Reshaping a nanobody against DivIVA

The target is the cell division initiation protein DivIVA from Nocardiopsis, possibly one domain of it.

Target sequence: MHPLAPALPEPEFDLVLRGFDRNQVADVIEHGLRALVSPGSSTISGEWLRAPEFDVVLRGLDRDQVLDYLGLLADRLDGRQDGTRPHTGS

Starting nanobody, numbered sequentially along the chain: QVQLAESGGGLVQAGGSLRLSCAASGRDFDILSMGWFRQAPGKERDFVAGIGIRTGITYYADSVKGRFTITRDNYKNTLYLQMDSLKPEDTAVYYCKGFAFSDRRGKFEPVWGQGTLVTVSS

This is the structural model for those sequences.
Amino acid sequence: MHPLAPALPEPEFDLVLRGFDRNQVADVIEHGLRALVSPGSSTISGEWLRAPEFDVVLRGLDRDQVLDYLGLLADRLDGRQDGTRPHTGS
Amino acid sequence: QVQLAESGGGLVQAGGSLRLSCAASGRDFDILSMGWFRQAPGKERDFVAGIGIRTGITYYADSVKGRFTITRDNYKNTLYLQMDSLKPEDTAVYYCKGFAFSDRRGKFEPVWGQGTLVTVSS
């Protein structure tokens, strides 16, 4: 069981040509945030956050910025879930 | 640029209820998510509850789950927080947060309201 987690990171995403669909990105982020703040209410994994499938649209969110943020969420989620897994010893 | 304005705070006895409102306004606002945060004296701002604008998915901090309910009126662009079974430790300034497009900055970013004070006396 982890102690109190640090504050969740705050995203900023540029609106760019040929970026990710903003609604799809928001949906994935909301699932990730739900998993972080309410453990046990969600079964998604860090791997799921790191491998999203988004449409590329004419005016969308900057792809690198989105993937970087999802990576941060995934790392946070892995850190919480590792605390509940059987460990392998090292 | 969207603007958020909270209302509904006040003084209430422990065990009582309050409903907070957050009105979203502005031209051409494009908002992707909304939520409530709170900051008690001498503490960092903490997450309370969130809601997906498209999905309606709600999620809550463990400390308020079962006592607080987040809802949104899509037609009025208004976010609500129904707070029941209030405790003195719920005393805080409550902030509405959105994740919204800033036309001036060309990006989606957090937007915060001014806050509304909730005081729960024992």
């Amino acid at each position: 069981m982890h102690p109190l987690a640090p504050a969740l990171p705050e995203p900023e995403f540029d609106l760019v040509l040929r970026g990710f669909d903003r609604n799809q990105v928001a949906d994935v982020i909301e699932h990730g945030l739900r998993a972080l703040v309410s453990p046990g209410s969600s079964t998604i994994s860090g791997e799921w956050l790191r491998a999203p499938e988004f449409d590329v649209v004419l005016r969308g969110l900057d792809r690198d910025q989105v993937l970087d943020y999802l990576g941060l969420l995934a790392d946070r989620l892995d850190g919480r879930q590792d605390g509940t897994r059987p460990h392998t010893g090292s | 640029q969207v603007q958020l304005a909270e209302s509904g705070g006040g003084l209430v006895q422990a065990g009582g209820s309050l409903r907070l409102s957050c009105a979203a306004s502005g031209r051409d606002f494009d908002i992707l998510s909304m939520g409530w945060f709170r900051q008690a004296p001498g503490k960092e701002r903490d997450f309370v509850a969130g809601i997906g604008i498209r999905t309606g998915i709600t999620y809550y901090a463990d400390s308020v789950k079962g006592r607080f309910t987040i809802t949104r009126d899509n037609y009025k662009n208004t976010l609500y927080l129904q707070m029941d079974s209030l405790k003195p430790e719920d005393t805080a300034v409550y902030y509405c947060k959105g994740f919204a497009f800033s036309d001036r900055r060309g990006k989606f970013e957090p937007v915060w309201g001014q806050g509304t004070l909730v005081t729960v006396s024992s």

All structures and changes in binding described here come from computer predictions, and none has been measured at the bench.

In CDR3 of the binder, Phe108 makes a backbone hydrogen bond with target Phe13 and rests against target Arg22 and Leu61. What does the swap F108L do?

Result: The predicted effect is strongly negative. Leucine keeps the hydrogen bond and touches target Phe13 and Leu61, but not Arg22. Nearby, the binder loses salt bridges to target Glu12 and Asp14 and gains one to Arg59. The smaller side chain may unsettle the loop in this setting, and the starting sequence remains the working design.

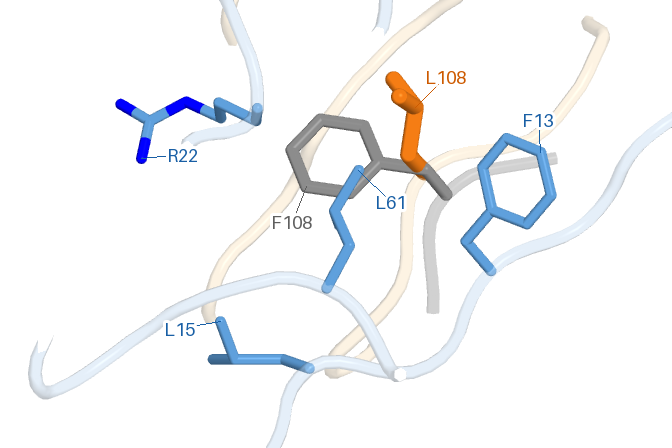
F108L near target Phe13, Leu15, Arg22 and Leu61, with the old side chain gray, the new one orange and target residues blue. These views use one predicted model apiece and draw its polar contacts as dashes; the text goes by what most predictions agree on, which may be fewer bonds.

What if F108L comes together with L32Y and T55D? Binder Leu32, in CDR1, lies against target Arg22 and Ala26, while Thr55, in CDR2, touches target Asp27 and hydrogen-bonds to Glu30.

Result: This combination outperforms the start in silico and becomes the working design. Tyr32 hydrogen-bonds to target Arg22 and Asn23 while covering Ala26. Asp55 forms a salt bridge with target Arg34, despite sitting near the like charge of Glu30. Since F108L fared poorly alone, the gain probably comes from one or both of its companions.

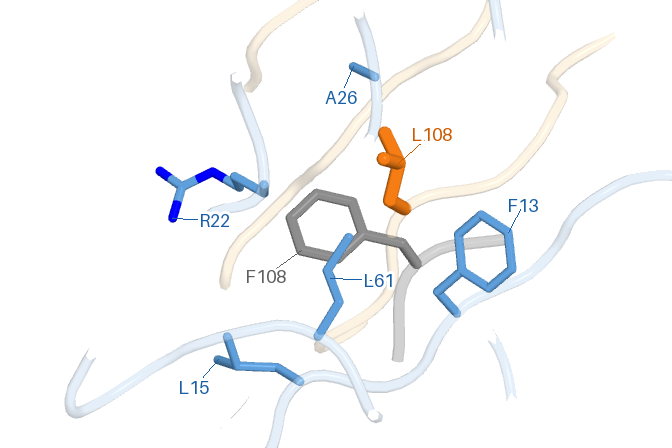
F108L with target Phe13, Leu15, Arg22, Ala26 and Leu61.

Binder Tyr32 now holds target Arg22 and Asn23, Leu108 meets target Phe13 and Leu61, and Pro110 leans on target Glu10. How do two reversions, Y32L and L108F, fare alongside P110N?

Result: They are predicted to destabilize the complex greatly. Leu32 reaches only target Ala26, and Phe108 packs widely but lacks the backbone bond to target Phe13. Asn110 still touches target Glu10. The missing hydrogen bonds are a plausible cause, though no single swap can be blamed.

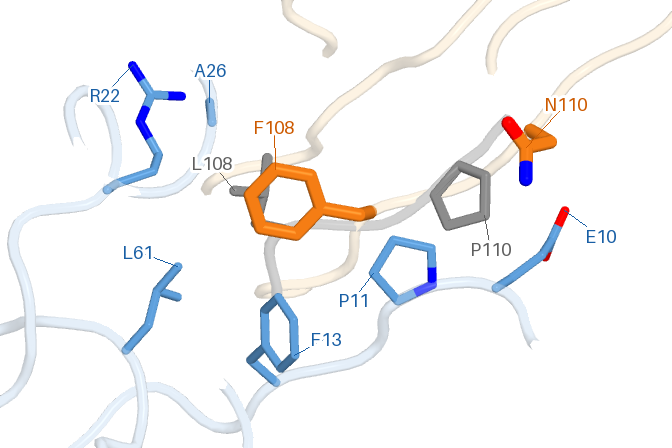
L108F and P110N beside target Glu10, Pro11, Phe13, Arg22, Ala26 and Leu61.

The next round combines I51Y, R54Y and G106N. In the binder, Ile51 only grazes target Glu30, Arg54 forms a salt bridge with target Asp27, and Gly106 bonds backbone to backbone with target Leu15. Which way does the prediction move?

Result: The computed effect is about neutral, so the working design stands. Both tyrosines make little contact, while Asn106 adds packing and another hydrogen bond to target Leu15. Either the lost salt bridge matters little or the new contacts offset it.

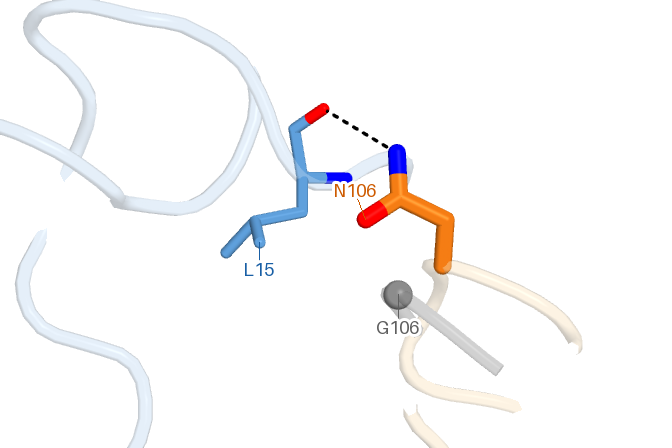
G106N next to target Leu15.

Binder Tyr32 hydrogen-bonds to target Arg22 and Asn23 and packs against both, as well as Ala26. What happens with Y32Q alone?

Result: The swap is computed to be highly unfavorable, and the nanobody can no longer be placed reliably. Glutamine can also form hydrogen bonds, so the broad, rigid ring of tyrosine probably matters on this stretch of helix.

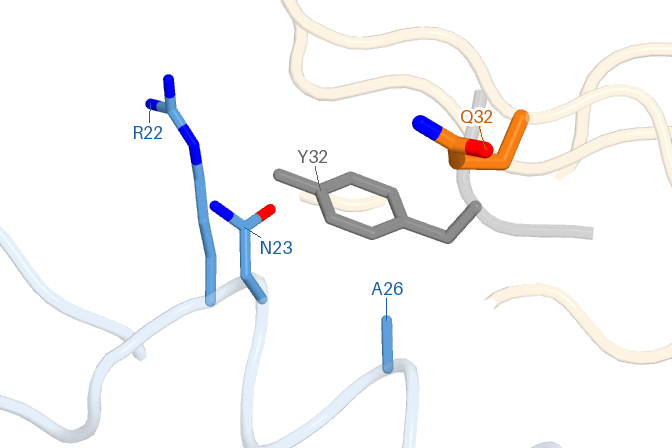
Y32Q by target Arg22, Asn23 and Ala26.

Binder Leu108 offers its backbone to target Phe13 and its side chain to target Leu61. What follows from trimming it with L108A?

Result: Affinity is expected to fall sharply, and no dependable binding arrangement emerges. Alanine has the same backbone, which suggests that this position also needs hydrophobic bulk.

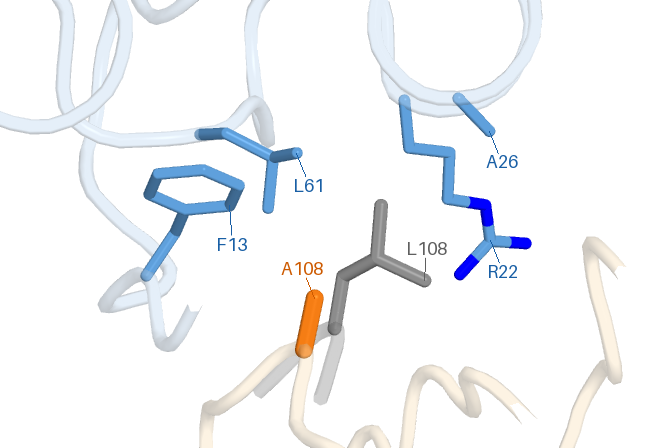
L108A among target Phe13, Arg22, Ala26 and Leu61.

What about Y32K, F101A and P110Y together? Binder Tyr32 covers target Arg22, Asn23 and Ala26, Phe101 lies against target Leu15 and Arg22, and Pro110 touches target Glu10.

Result: The variant underperforms badly in silico, and the nanobody shifts on the target. Tyr110 finds broad contact, including target Pro11 and Leu33, but neither Lys32 nor Ala101 reaches target Arg22, and binder Asp30 loses its salt bridge there. Removing two rings around that arginine may outweigh any gain.

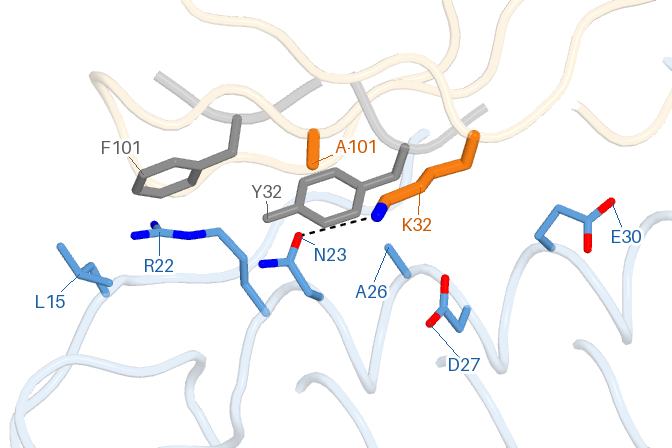
Y32K and F101A with target Leu15, Arg22, Asn23, Ala26, Asp27 and Glu30.

Now take D55G, F101A and E109S. Binder Asp55 pairs with target Arg34, Phe101 contacts target Leu15 and Arg22, and Glu109 sits against the similarly charged target Glu12. How does the exchange balance out?

Result: The predicted effect is heavily negative, with no trustworthy model of the complex. Any relief of charge repulsion seems too small to pay for removing a ring and a salt bridge.

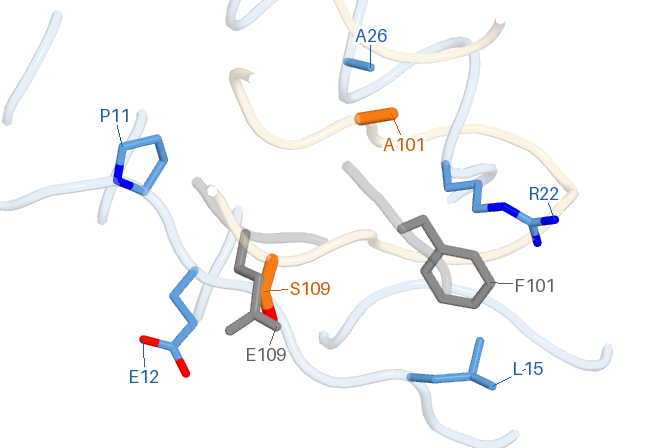
F101A and E109S, overlaid on the earlier design's pose, near target Pro11, Glu12, Leu15, Arg22 and Ala26.

Binder Phe99, in CDR3, sits against target Pro11, Phe13 and Ile29. What does F99L make of this hydrophobic patch?

Result: The swap is computed to be unfavorable. Of those three target residues, leucine keeps only Pro11. It is probably too small to span the patch as the ring does.

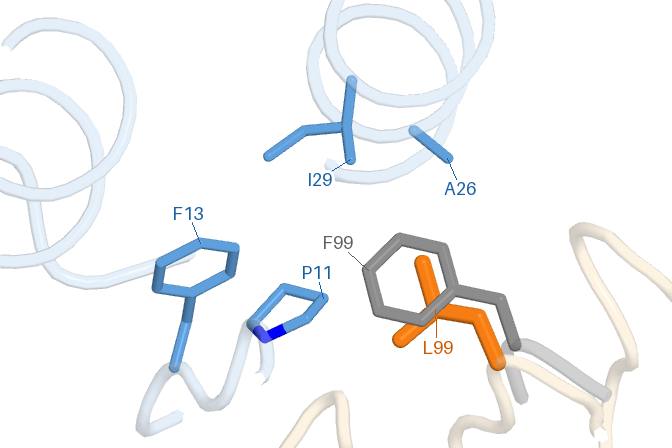
F99L facing target Pro11, Phe13, Ala26 and Ile29.

Two binder glycines use their backbones: Gly52 bonds to target Glu30, and Gly106 to target Leu15. Phe101 rests on target Leu15 and Arg22. What comes of G52R, F101N and G106Y?

Result: A large drop in affinity is expected, and the prediction settles on no clear placement. Lost packing at 101 or crowding by the large new side chains could be responsible, but this round cannot separate them.

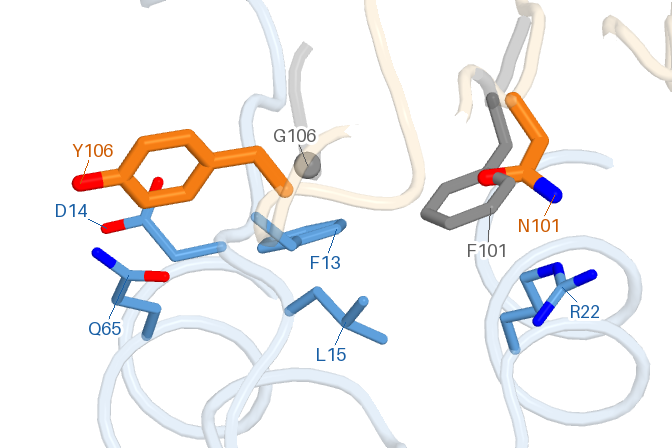
G106Y and F101N, superposed on the earlier design's pose, with target Phe13, Asp14, Leu15, Arg22 and Gln65.

Binder Tyr32 and Phe101 both touch target Arg22, and Gly106 pairs with the backbone of target Leu15. How does the complex respond to Y32T, F101E and G106R?

Result: These swaps are predicted to destabilize it severely, leaving the binding geometry uncertain. Glutamate might in principle pair with target Arg22, but that apparently cannot rescue a design missing both rings.

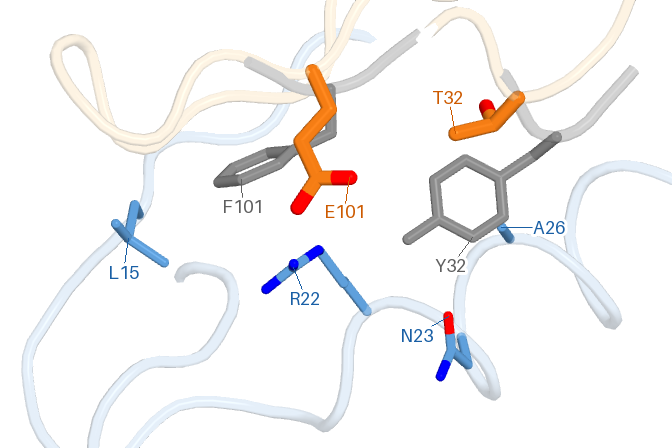
Y32T and F101E, set onto the earlier design's pose, near target Leu15, Arg22, Asn23 and Ala26.

Binder Gly52 has only its backbone hydrogen bond to target Glu30. What does adding a branched side chain with G52I do?

Result: It is expected to enhance affinity, and Ile52 joins the working design. Isoleucine packs against target Glu30 and His31, probably filling space that glycine leaves empty. Binder Ser33 now makes a backbone hydrogen bond to target Glu30, and Asp55 trades its salt bridge with target Arg34 for a hydrogen bond to His31.

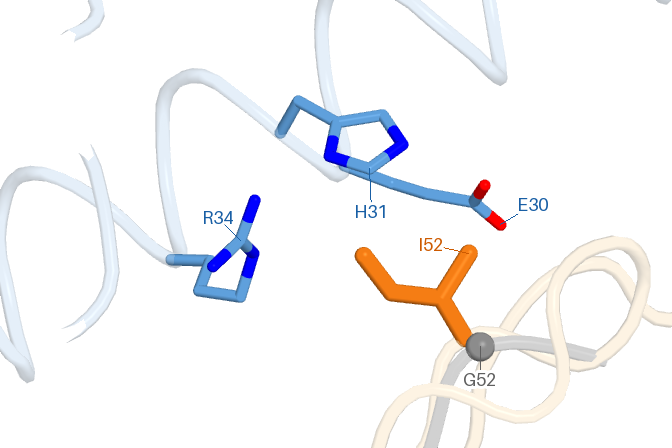
G52I alongside target Glu30, His31 and Arg34.

With binder Ile52 on target Glu30 and His31, Gly106 on target Leu15 and Pro110 on target Glu10, what is the effect of I52K, G106E and P110V?

Result: The trio underperforms the working design in silico. Lys52 and Glu106 gain salt bridges to target Asp27 and Arg59, respectively, and Val110 touches target Glu10 and Pro11. However, the packing at 52 disappears, as do binder Asp55's bond to target His31 and binder Lys97's salt bridge to target Glu10. Exposed charge pairs may be poor compensation for a close fit.

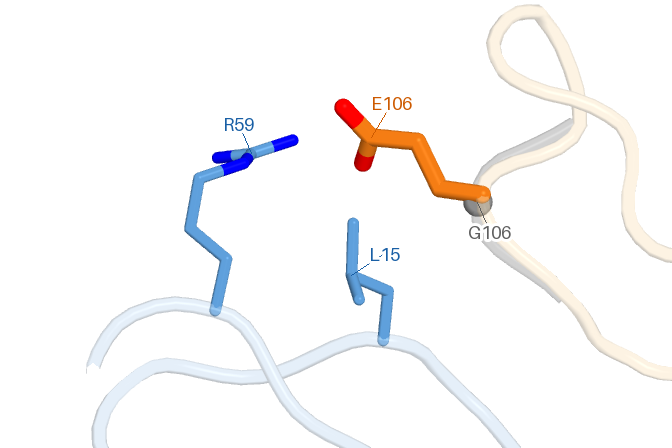
G106E with target Leu15 and Arg59.

Consider Y32N, F101Y and D103Q. Binder Tyr32 hydrogen-bonds to target Arg22 and Asn23, Phe101 contacts target Leu15 and Arg22, and Asp103 forms a salt bridge with target Arg59. Where does this set land?

Result: It is computed to be very unfavorable. Tyr101 preserves the old contacts, but Asn32 no longer reaches target Arg22 and Gln103 has no stable partner. Those two losses are the likelier explanation, with the first echoing Y32Q.

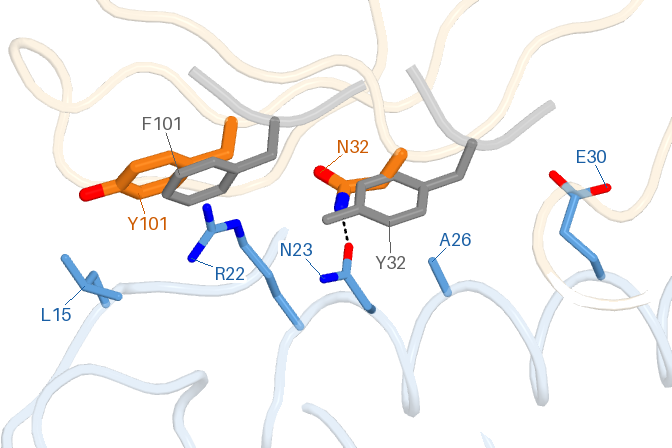
Y32N and F101Y amid target Leu15, Arg22, Asn23, Ala26 and Glu30.

Within CDR2, binder Ile52 packs against target Glu30 and His31, Arg54 just brushes target Asn23, and Ile57 lies on target Arg34. What do I52T, R54I and I57L bring?

Result: The predicted effect is markedly negative, and no credible docking arrangement remains. The loop may depend on the shapes of its isoleucines, although there are no reliable contacts to confirm this.

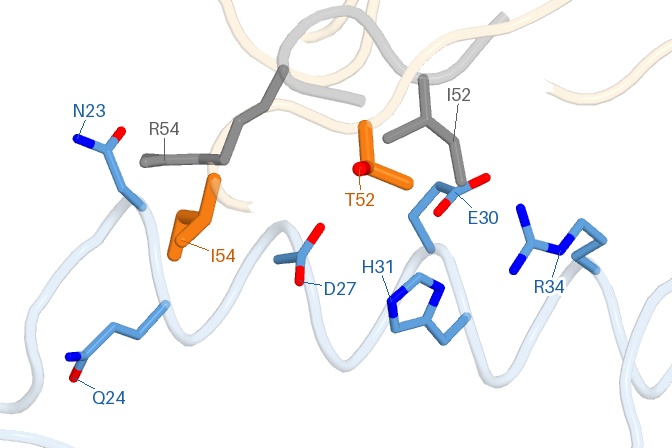
I52T and R54I near target Asn23, Gln24, Asp27, Glu30, His31 and Arg34.

Back in CDR3, binder Phe101 meets target Leu15 and Arg22, Gly106 bonds to target Leu15, and Pro110 touches target Glu10. How do F101H, G106D and P110G compare?

Result: They are expected to reduce affinity. His101 keeps both neighbors and Asp106 adds a salt bridge to target Arg59, but Gly110 makes almost no contact. Lost packing, a more flexible loop or the more polar ring could each contribute.

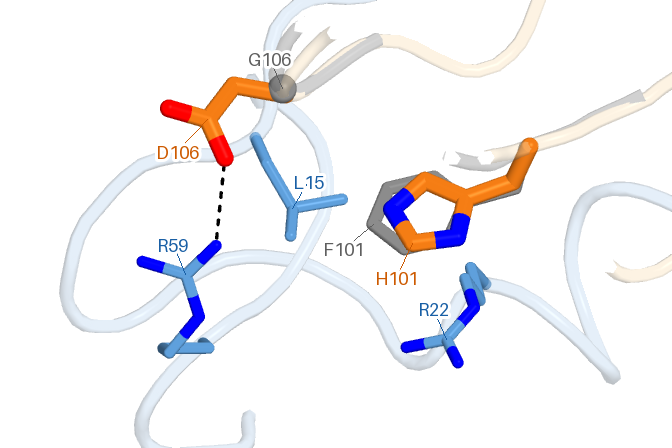
G106D and F101H beside target Leu15, Arg22 and Arg59.

Binder Asp30 forms a salt bridge with target Arg22, while Gly106 and Pro110 still meet target Leu15 and Glu10, respectively. What happens with D30W, G106S and P110F?

Result: The set is predicted to stabilize the complex and becomes the working design. Phe110 spreads across target Glu10, Pro11 and Leu33. Ser106 keeps the backbone bond, and Trp30 finds no steady partner. The added packing at 110 is a plausible source of the gain, though it is not tested alone. The salt bridges of binder Asp30 and Lys97 both vanish, so they appear dispensable here.

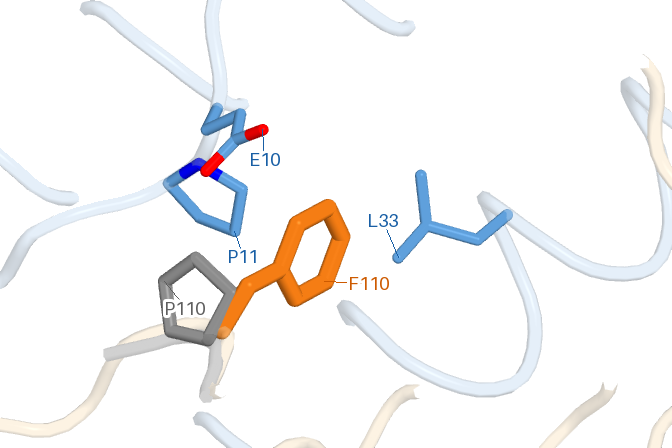
P110F with target Glu10, Pro11 and Leu33.

Binder Ser33 bonds and packs with target Glu30, Phe99 spans target Pro11, Ala26, Ile29 and Glu30, and Ser106 pairs with target Leu15. What do S33M, F99L and S106K change?

Result: This variant underperforms in silico. Met33 reaches target Leu33 but loses the backbone bond, Leu99 retains only target Ala26 and Ile29, and Lys106 adds packing on target Leu15. Salt bridges to target Glu10 and Glu12 return, yet reduced packing at 99 may matter more, consistent with F99L alone.

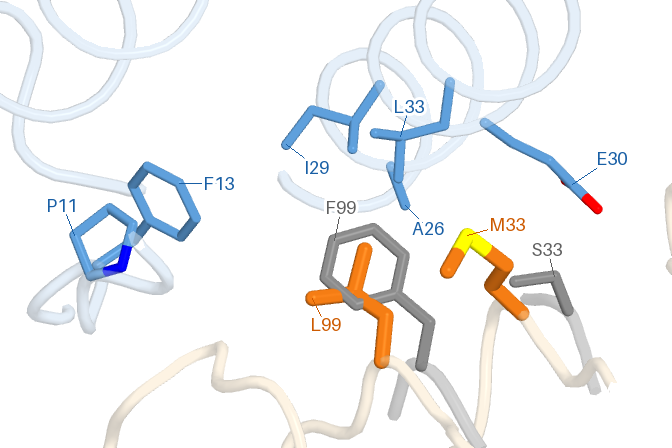
F99L and S33M among target Pro11, Phe13, Ala26, Ile29, Glu30 and Leu33.

What of S33G, D55T and L108D? Binder Ser33 engages target Glu30, Asp55 hydrogen-bonds to target His31 near Asp27, and Leu108 nestles against target Phe13, Ala26 and Leu61.

Result: The swaps are computed to be deeply unfavorable, yielding no convincing bound structure. Placing a charge in the hydrophobic site at 108 is a likely cause, though the other swaps may contribute.

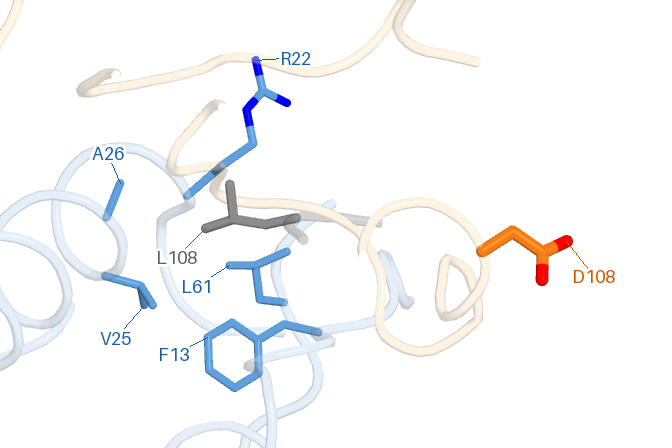
L108D, mapped onto the earlier design's pose, with target Phe13, Arg22, Val25, Ala26 and Leu61.

The best design overall carries D30W, L32Y, G52I, T55D, G106S, F108L and P110F. It far outperforms the start in silico, and its interface is predicted with confidence.

Final sequence: QVQLAESGGGLVQAGGSLRLSCAASGRDFWIYSMGWFRQAPGKERDFVAGIIIRDGITYYADSVKGRFTITRDNYKNTLYLQMDSLKPEDTAVYYCKGFAFSDRRSKLEFVWGQGTLVTVSS

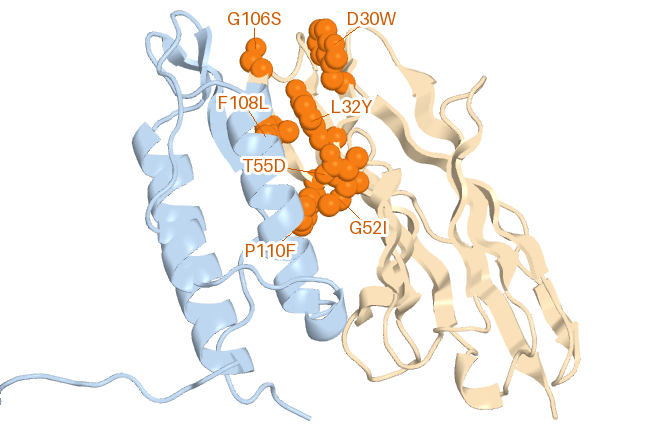
The final complex, with the target pale blue, the binder pale orange and side chains that differ from the start as orange spheres.

So what does this target want from a binder? Along its helix, the predictions favor tyrosine at binder position 32, packing and hydrogen-bonding at target Arg22 and Asn23, and isoleucine at 52 against target Glu30 and His31. Binder Phe47, Ile57 and Tyr59 extend the contact toward target Arg34 and Val37, though none is tested alone.

Along the target's strand, the favored CDR3 makes backbone hydrogen bonds from 106 and 108 to target Leu15 and Phe13, with binder Lys107 pairing with target Glu12 and Asp14. Position 99 prefers phenylalanine to leucine, and 108 needs a substantial hydrophobic side chain, with leucine succeeding only alongside other swaps. Phenylalanines at 101 and 110 also look useful, on evidence from combined swaps.

The predictions argue against replacing Tyr32, shrinking the hydrophobic side chains of CDR3, putting a charge at 108, or giving up close packing to gain a salt bridge.